Tuning a Minibinder Against a DUF721 Protein

The target is a DUF721 domain-containing protein from Candidatus Doudnabacteria.

Target sequence: MESLKNLLKQKKKGRGLNRPLQIYELFGVWNDRAKSYFGGKNIRCHPKFLRGKTLYVQVQGAALASELQLRHADLVKKINDHFGKKMVERIVFKL

The starting design is a minibinder of 82 residues: GNEFVHFGGHFGEYGGDARQMAQNLIRIIKLLIKLNKDDPRIVRRLRRELTRFKRRIKKQRSESDIISVPSDAAAIILKILN

A model of the two together, with the target as the first chain:
């Protein structure tokens, strides 16, 4: 029996750190998907944290927050499509 | 335990600080290297990514994509772990 089976049985140490790493990836995915509605331009929003499956995003300006809120369902879908699972159920925009 | 990494405070309430994200990610990678020291292949991959990440942070000249550098690095580390 080849050593490949033994390697596949060994779990890489530090898998308890997957969650913080996924959150960092999520912040980049959020930024990339949110920018797509604005021609890829930087927008004044900053993902802050993920609590359960709710992503909290700080937004500078009520007009931008309203634009993002109108696209809430599409943004959730785009994020979850990237991860191939329900990573986020909803997004809360804070001024 | 606390499942979230701090982002300039508890749950990153002051958030969006790319310097804090970068410092936290460096600490995570160093911890992963320590935890996996018995697997030289994993350690080499993690050290390579740590060096690459530090270089990209130092070369960061634009304010426009401050989150992408640590986000890309986190995605790579996840693939190494899984």
């Amino acid at each position: 029996m080849e050593s490949l089976k033994n390697l596949l049985k060994q779990k890489k140490k530090g898998r308890g750190l997957n969650r913080p790493l996924q959150i960092y990836e999520l912040f980049g995915v959020w930024n990339d998907r949110a920018k797509s509605y604005f021609g890829g331009k930087n927008i004044r929003c900053h993902p802050k944290f993920l609590r359960g499956k709710t992503l909290y995003v700080q937004v500078q300006g009520a007009a931008l927050a309203s634009e993002l809120q109108l696209r809430h369902a599409d943004l959730v879908k785009k994020i979850n499509d990237h991860f191939g699972k329900k990573m986020v159920e909803r997004i809360v925009f804070k001024l | 335990g606390n499942e979230f990494v701090h982002f300039g405070g508890h749950f990153g309430e002051y958030g969006g600080d790319a310097r804090q994200m970068a410092q936290n990610l460096i600490r995570i990678i160093k911890l992963l290297i320590k935890l996996n020291k018995d697997d030289p292949r994993i350690v080499r991959r993690l050290r390579r990514e740590l060096t690459r990440f530090k270089r990209r942070i130092k070369k960061q000249r634009s304010e426009s994509d401050i989150i992408s550098v640590p986000s890309d690095a986190a995605a790579i580390i996840l693939k190494i772990l899984n």

The site runs along a helical stretch of the target, from L17 to K35, flanked by loop residues K13, G14 and N42 and strand residues H46 and P47. The binder meets it mainly with helices 2 and 4. All structures and binding outcomes here are computational predictions, with no measurement behind them. Every mutation is in the binder, and each mutant is compared with the parent sequence, the best design up to that point.

The first mutant is I67L+S71P, in helix 4. I67 rests against target F27 and P47, while S71 hydrogen-bonds to the target backbone at Y24, E25 and G28. Predicted binding is reduced. The binder shifts, L67 only grazes target N31 and H46, and P71 meets target Y24 and G28 without hydrogen bonds. Lost hydrophobic contact and proline's strain on a helix may both contribute.

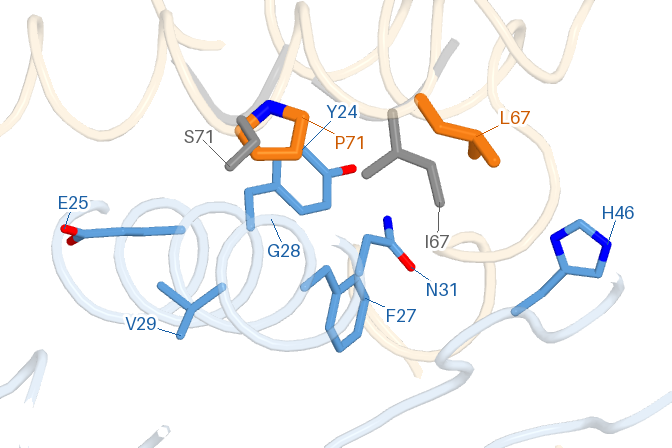
S71P and I67L near target Y24, F27, G28 and N31, with old side chains gray, new ones orange and target residues blue. Dashes in these pictures mark polar contacts in a single prediction; a bond that most other predictions lack is treated as absent in the text.

In I28R+A75H, I28 of helix 2 starts against target L21, and A75 of helix 4 against target E25. The pair reduces predicted binding. R28 reaches target P20 and L21, and H75 hydrogen-bonds to target E25, but binder N24 loses its bond to target Y24. The larger side chains may disturb the neighboring fit.

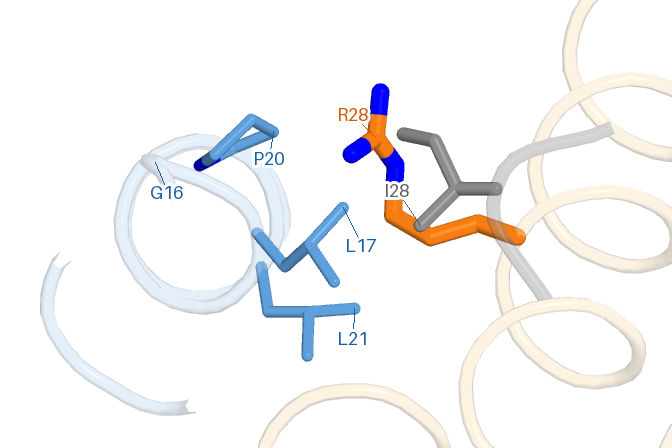
I28R beside target L17, P20 and L21.

L32Y+S71L replaces a helix 2 leucine lying on target G14 and L17, along with the backbone-binding serine. Predicted binding is greatly reduced, and no reliable arrangement of the complex emerges. Both replacements are bulkier, so crowding is plausible.

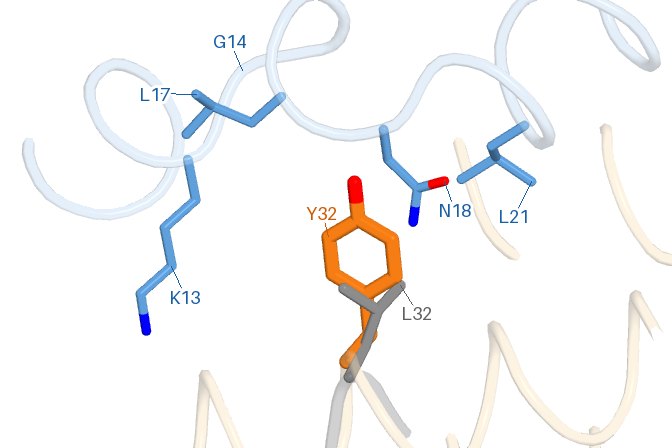
L32Y with target G14, L17 and L21.

V5Y+N36G changes V5, which has no stable target contact, and N36, which lies against target K13 and hydrogen-bonds to its backbone. Here predicted binding is reduced. The binder moves, Y5 finds no partner, and G36 merely brushes target L4. Glycine has no side-chain amide, so the end of helix 2 probably loses an anchor.

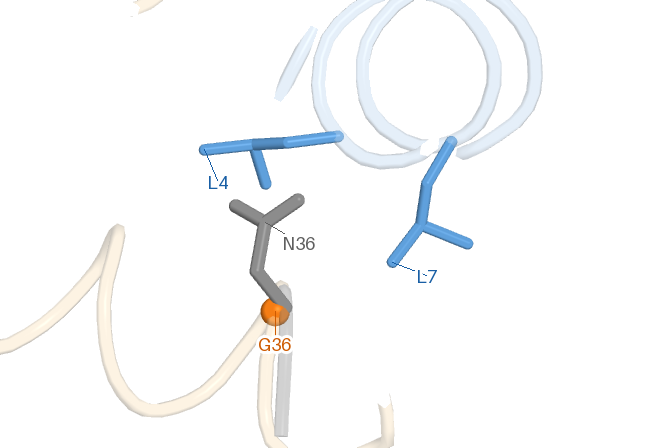
N36G near target L4 and L7, with the old binder laid onto the new pose.

S71A+L78W removes the serine hydroxyl and replaces a leucine nestled among target N18, L21 and Q22. The result is reduced predicted binding. A71 makes only faint contact, and W78 keeps target N18 and Q22 but loses L21. Either the missing hydrogen bonds or the lost hydrophobic contact could be responsible.

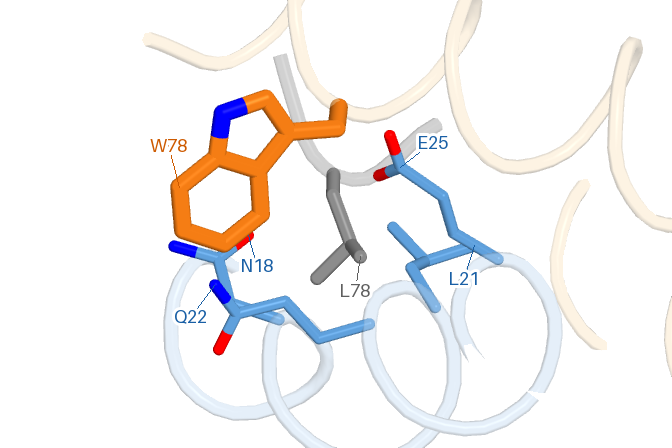
L78W among target N18, L21 and Q22.

E13K+S64K alters a loop glutamate that skims target K48 and a helix 4 serine that skims target N42. Predicted binding is essentially unchanged. The binder shifts, its K13 has no lasting contact, and K64 still grazes target N42. Neither original side chain seems to contribute much at this stage.

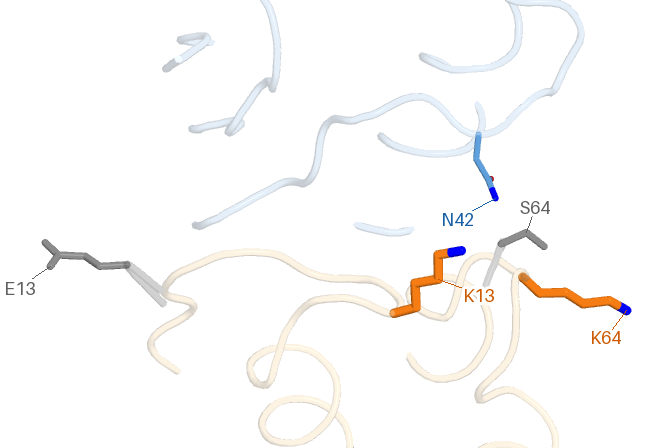
S64K and E13K, shown with target N42.

In H6W+N82Q, H6 has no steady partner, while the terminal N82 hydrogen-bonds to target N18. This mutant leaves predicted binding about unchanged. W6 also goes unpartnered, and in a shifted complex Q82 forms a backbone hydrogen bond with target K12, perhaps an even exchange.

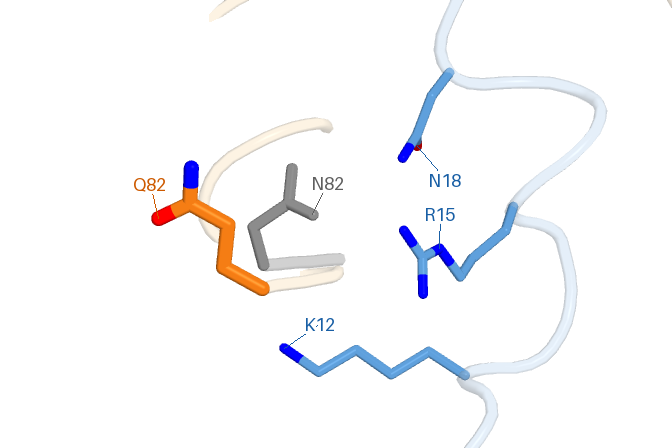
N82Q near target K12, R15 and N18.

I28E+I67V changes the isoleucines that contact target L21 and target F27 and P47, respectively. Predicted binding is sharply reduced. V67 retains its partners, but E28 hardly reaches target P20 and L21, the binder moves, and its N24 bond to target Y24 disappears. A carboxylate likely suits this nonpolar patch poorly, though the shorter valine may share the blame.

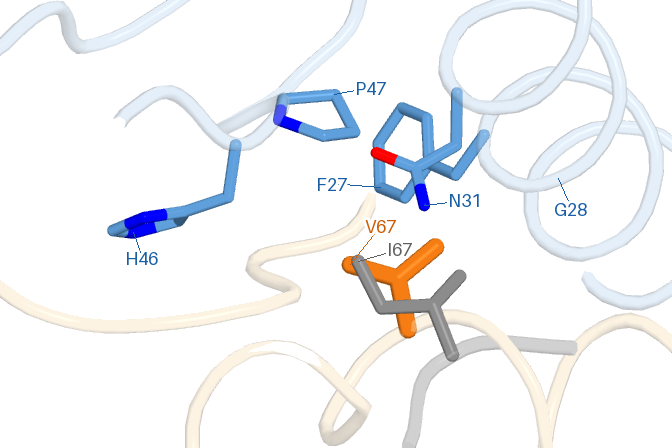
I67V near target F27, N31 and P47.

S71G+I77V trims two helix 4 residues, the serine bonded to the target backbone and an isoleucine touching target L21. Predicted binding is improved, and this mutant becomes the parent sequence. V77 keeps its contact, while G71 only skims target Y24, E25 and G28. New hydrogen bonds join binder S64 to target N31 and K35, and binder S68 to target N31. Glycine may let the helices settle together in a way that alanine, proline and leucine do not, although its effect is not separated from that of I77V.

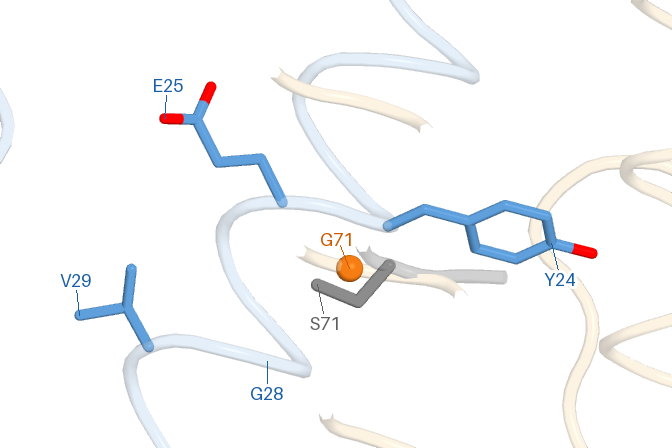
S71G facing target Y24, E25 and G28.

L35E+A74N changes L35, in light contact with target K13 and G14, and A74, which sits against target L21 and Y24. There is a large reduction in predicted binding, and the complex can no longer be modelled confidently. A larger, polar residue may not fit the close quarters at 74, but the new charge at 35 could also matter.

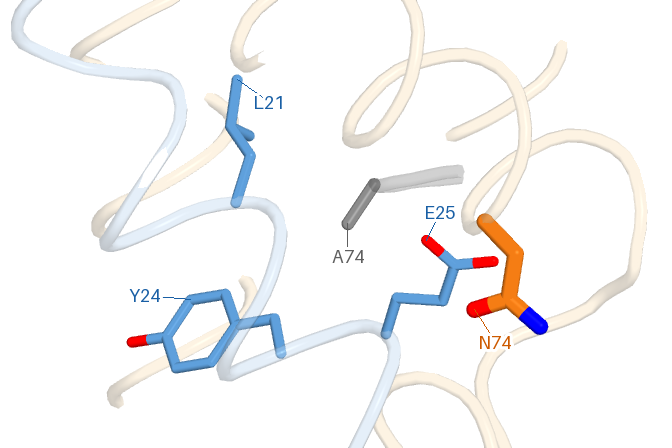
A74N near target L21, Y24 and E25, with the mutant laid onto the earlier pose.

In I28K+S64N, the isoleucine contacts target L21, and the serine hydrogen-bonds with target N31, K35 and N42. Predicted binding stays roughly unchanged. N64 keeps these partners, K28 lies along target L17 and P20, and a shift brings binder P70 against target Y24. Lysine's hydrocarbon stem may partly stand in for isoleucine.

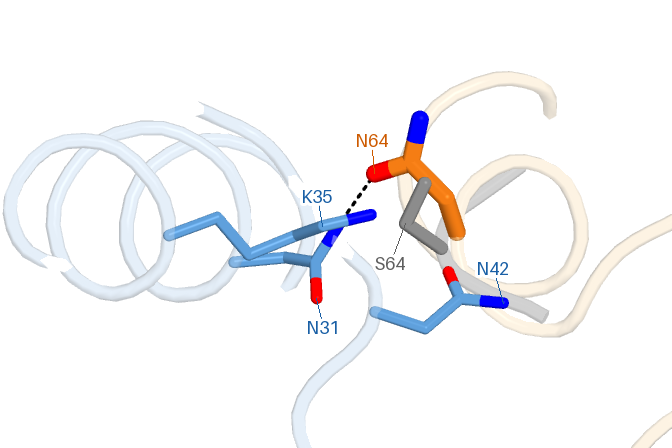
S64N with target N31, K35 and N42.

E63R+L81I involves glancing contacts, E63 with target N42 and L81 with target K12, K13, N18 and L21. Predicted binding is again about unchanged. R63 brushes target N42 and H46, and I81 remains loosely engaged. These edge positions appear tolerant, at 63 even of a charge reversal.

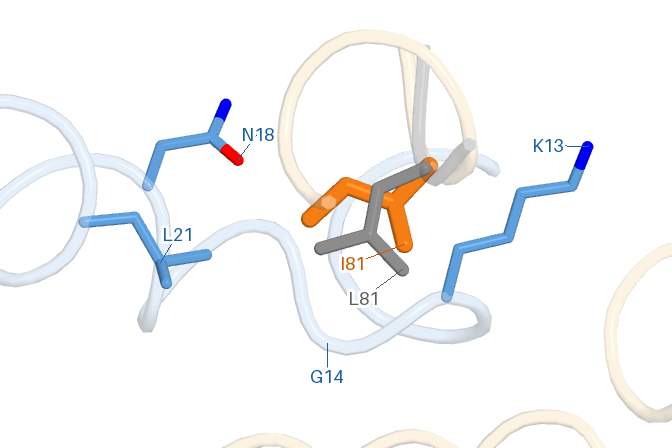
L81I near target K13, G14, N18 and L21.

E3M+E63L replaces E3, which lacks a steady contact, and E63, still grazing target N42. Removing the two charges leaves predicted binding practically unchanged. Neither new side chain settles on the target, so the added hydrophobic surface probably goes unused.

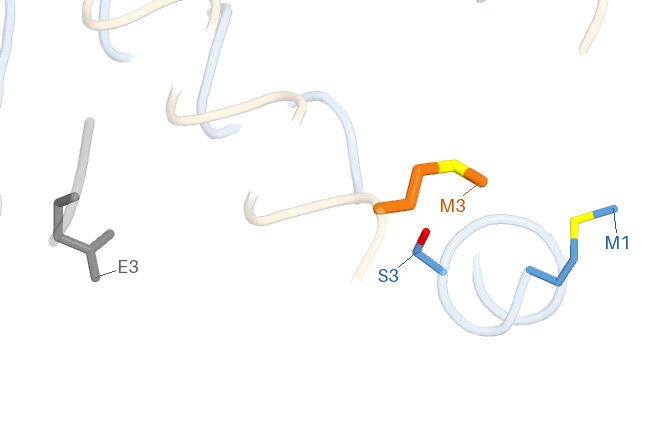
E3M near target M1 and S3, with the old binder laid onto the new pose.

In L31A+S68I, L31 of helix 2 leans on target L17, and S68 hydrogen-bonds to target N31 and D32. Predicted binding is strongly reduced. A31 loses contact, I68 only brushes target N31, and the displaced binder forfeits the S64 bonds to target N31, K35 and N42. Isoleucine cannot replace a hydroxyl, which likely unravels this polar network, while the other mutation removes hydrophobic contact.

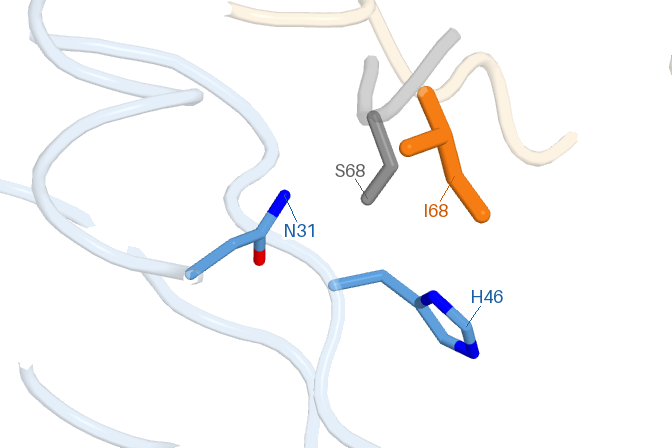
S68I near target N31 and H46, with the old binder laid onto the new pose.

L78M+N82K changes the leucine among target N18, L21 and Q22, and the terminal asparagine, now only skimming target K12, R15 and N18. These mutations reduce predicted binding. M78 trades target N18 for E25, and K82 has no stable partner. Binder N36 and S64 lose hydrogen bonds to target K13 and N42, and binder A74 leaves target Y24. Methionine may seat the helix differently, and lysine may be repelled by the basic residues nearby.

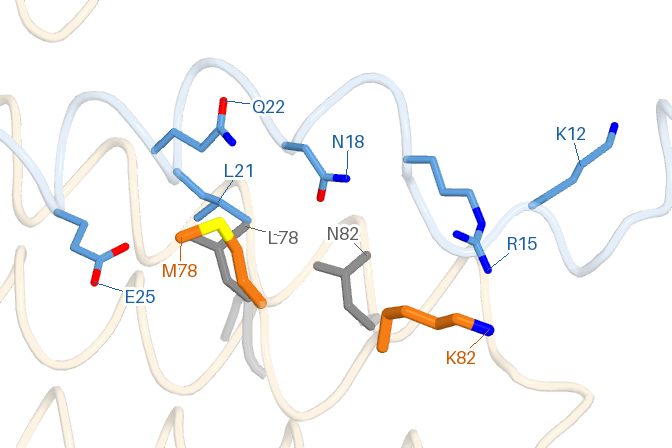
L78M and N82K with target K12, R15, N18, L21, Q22 and E25.

L31V+N82T shortens the leucine on target L17 and replaces the same loosely held asparagine. Predicted binding comes out nearly unchanged. V31 still reaches target L17, as alanine did not, and T82 has no steady contact. A shift puts binder D72 near the like-charged target D32 and breaks the binder S64 bond to target N42, apparently at little net cost.

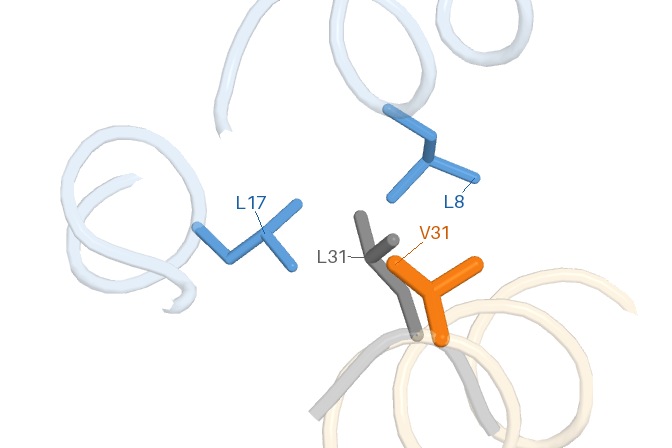
L31V near target L8 and L17, with the old binder laid onto the new pose.

I28L+A75V makes conservative changes to residues touching target L21 and E25, respectively. Predicted binding is reduced. L28 contacts target L17 and L21, V75 stays on target E25, and binder M21, L25 and P70 gain interactions with target Y24. Binder S68 loses its bond to target D32, but the contacts do not clearly explain the result.

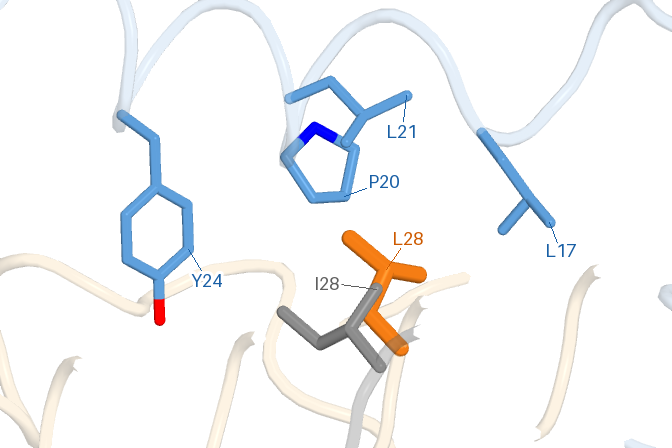
I28L among target L17, P20, L21 and Y24.

L32A+P70I changes the leucine on target G14 and L17 and a helix 4 proline with no steady contact. With this pair predicted binding is improved, and the mutant becomes the parent sequence. A32 only grazes target L17, while I70 lies against the ring of target Y24. Binder S62 and S64 form side-chain hydrogen bonds to target N42, replacing a backbone bond from S64, and binder D65 forms a salt bridge with target K35. Added hydrophobic contact, a more regular helix without proline and less bulk at 32 may each help.

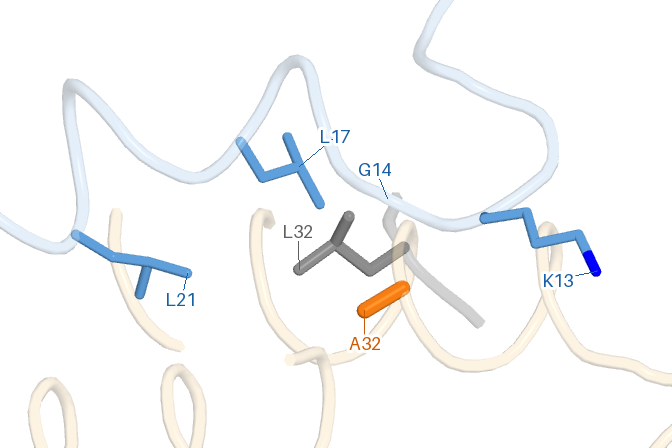
L32A near target G14, L17 and L21.

I67V+A74V alters I67, against target F27, N31 and P47, and A74, against target L21, Y24 and E25. Predicted binding is greatly reduced. V74 keeps its neighbors, but the binder shifts, V67 loses target P47, and binder F4 leaves target P20. Valine may be too short at 67 and too bulky at 74.

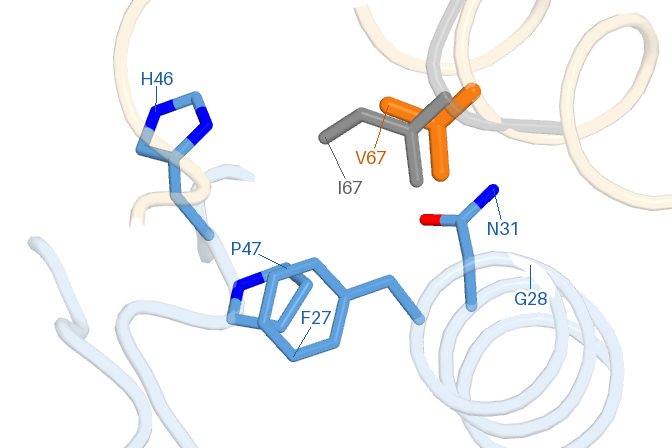
I67V with target F27, N31 and P47.

The best design carries L32A+P70I+S71G+I77V. Its predicted binding is greatly improved over the start, and its interface is modelled with confidence.

Final sequence: GNEFVHFGGHFGEYGGDARQMAQNLIRIIKLAIKLNKDDPRIVRRLRRELTRFKRRIKKQRSESDIISVIGDAAAIVLKILN

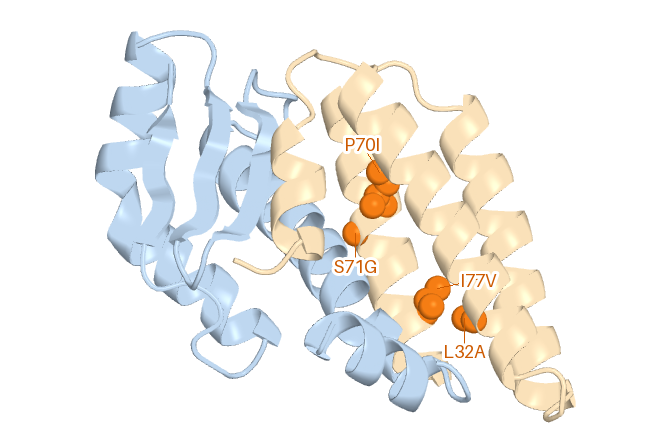
The final complex, with the target pale blue, the binder pale orange and side chains that differ from the start as orange spheres.

Because mutations were made in pairs, preferences at single positions remain inferences. The predictions favor hydrophobic side chains over target L17, P20, L21, Y24, F27 and P47, supplied chiefly by binder I28, I67, I70, V77 and L78, with leucine or valine at 31. Where the chains run close, they favor small residues, namely glycine at 71 and alanine at 32, 74 and 75.

Around this core, the predictions favor polar partners: binder N24 for target Y24, N36 for the target K13 backbone, S62, S64 and S68 for target N31, D32 and N42, and D65 for target K35. Binder positions 3, 6, 13, 63 and 81 appear tolerant. The predictions argue against bulk at 32, 71, 74 and 75, a negative charge at 28, a hydrophobic residue at 68, and replacing N36, I67 or L78.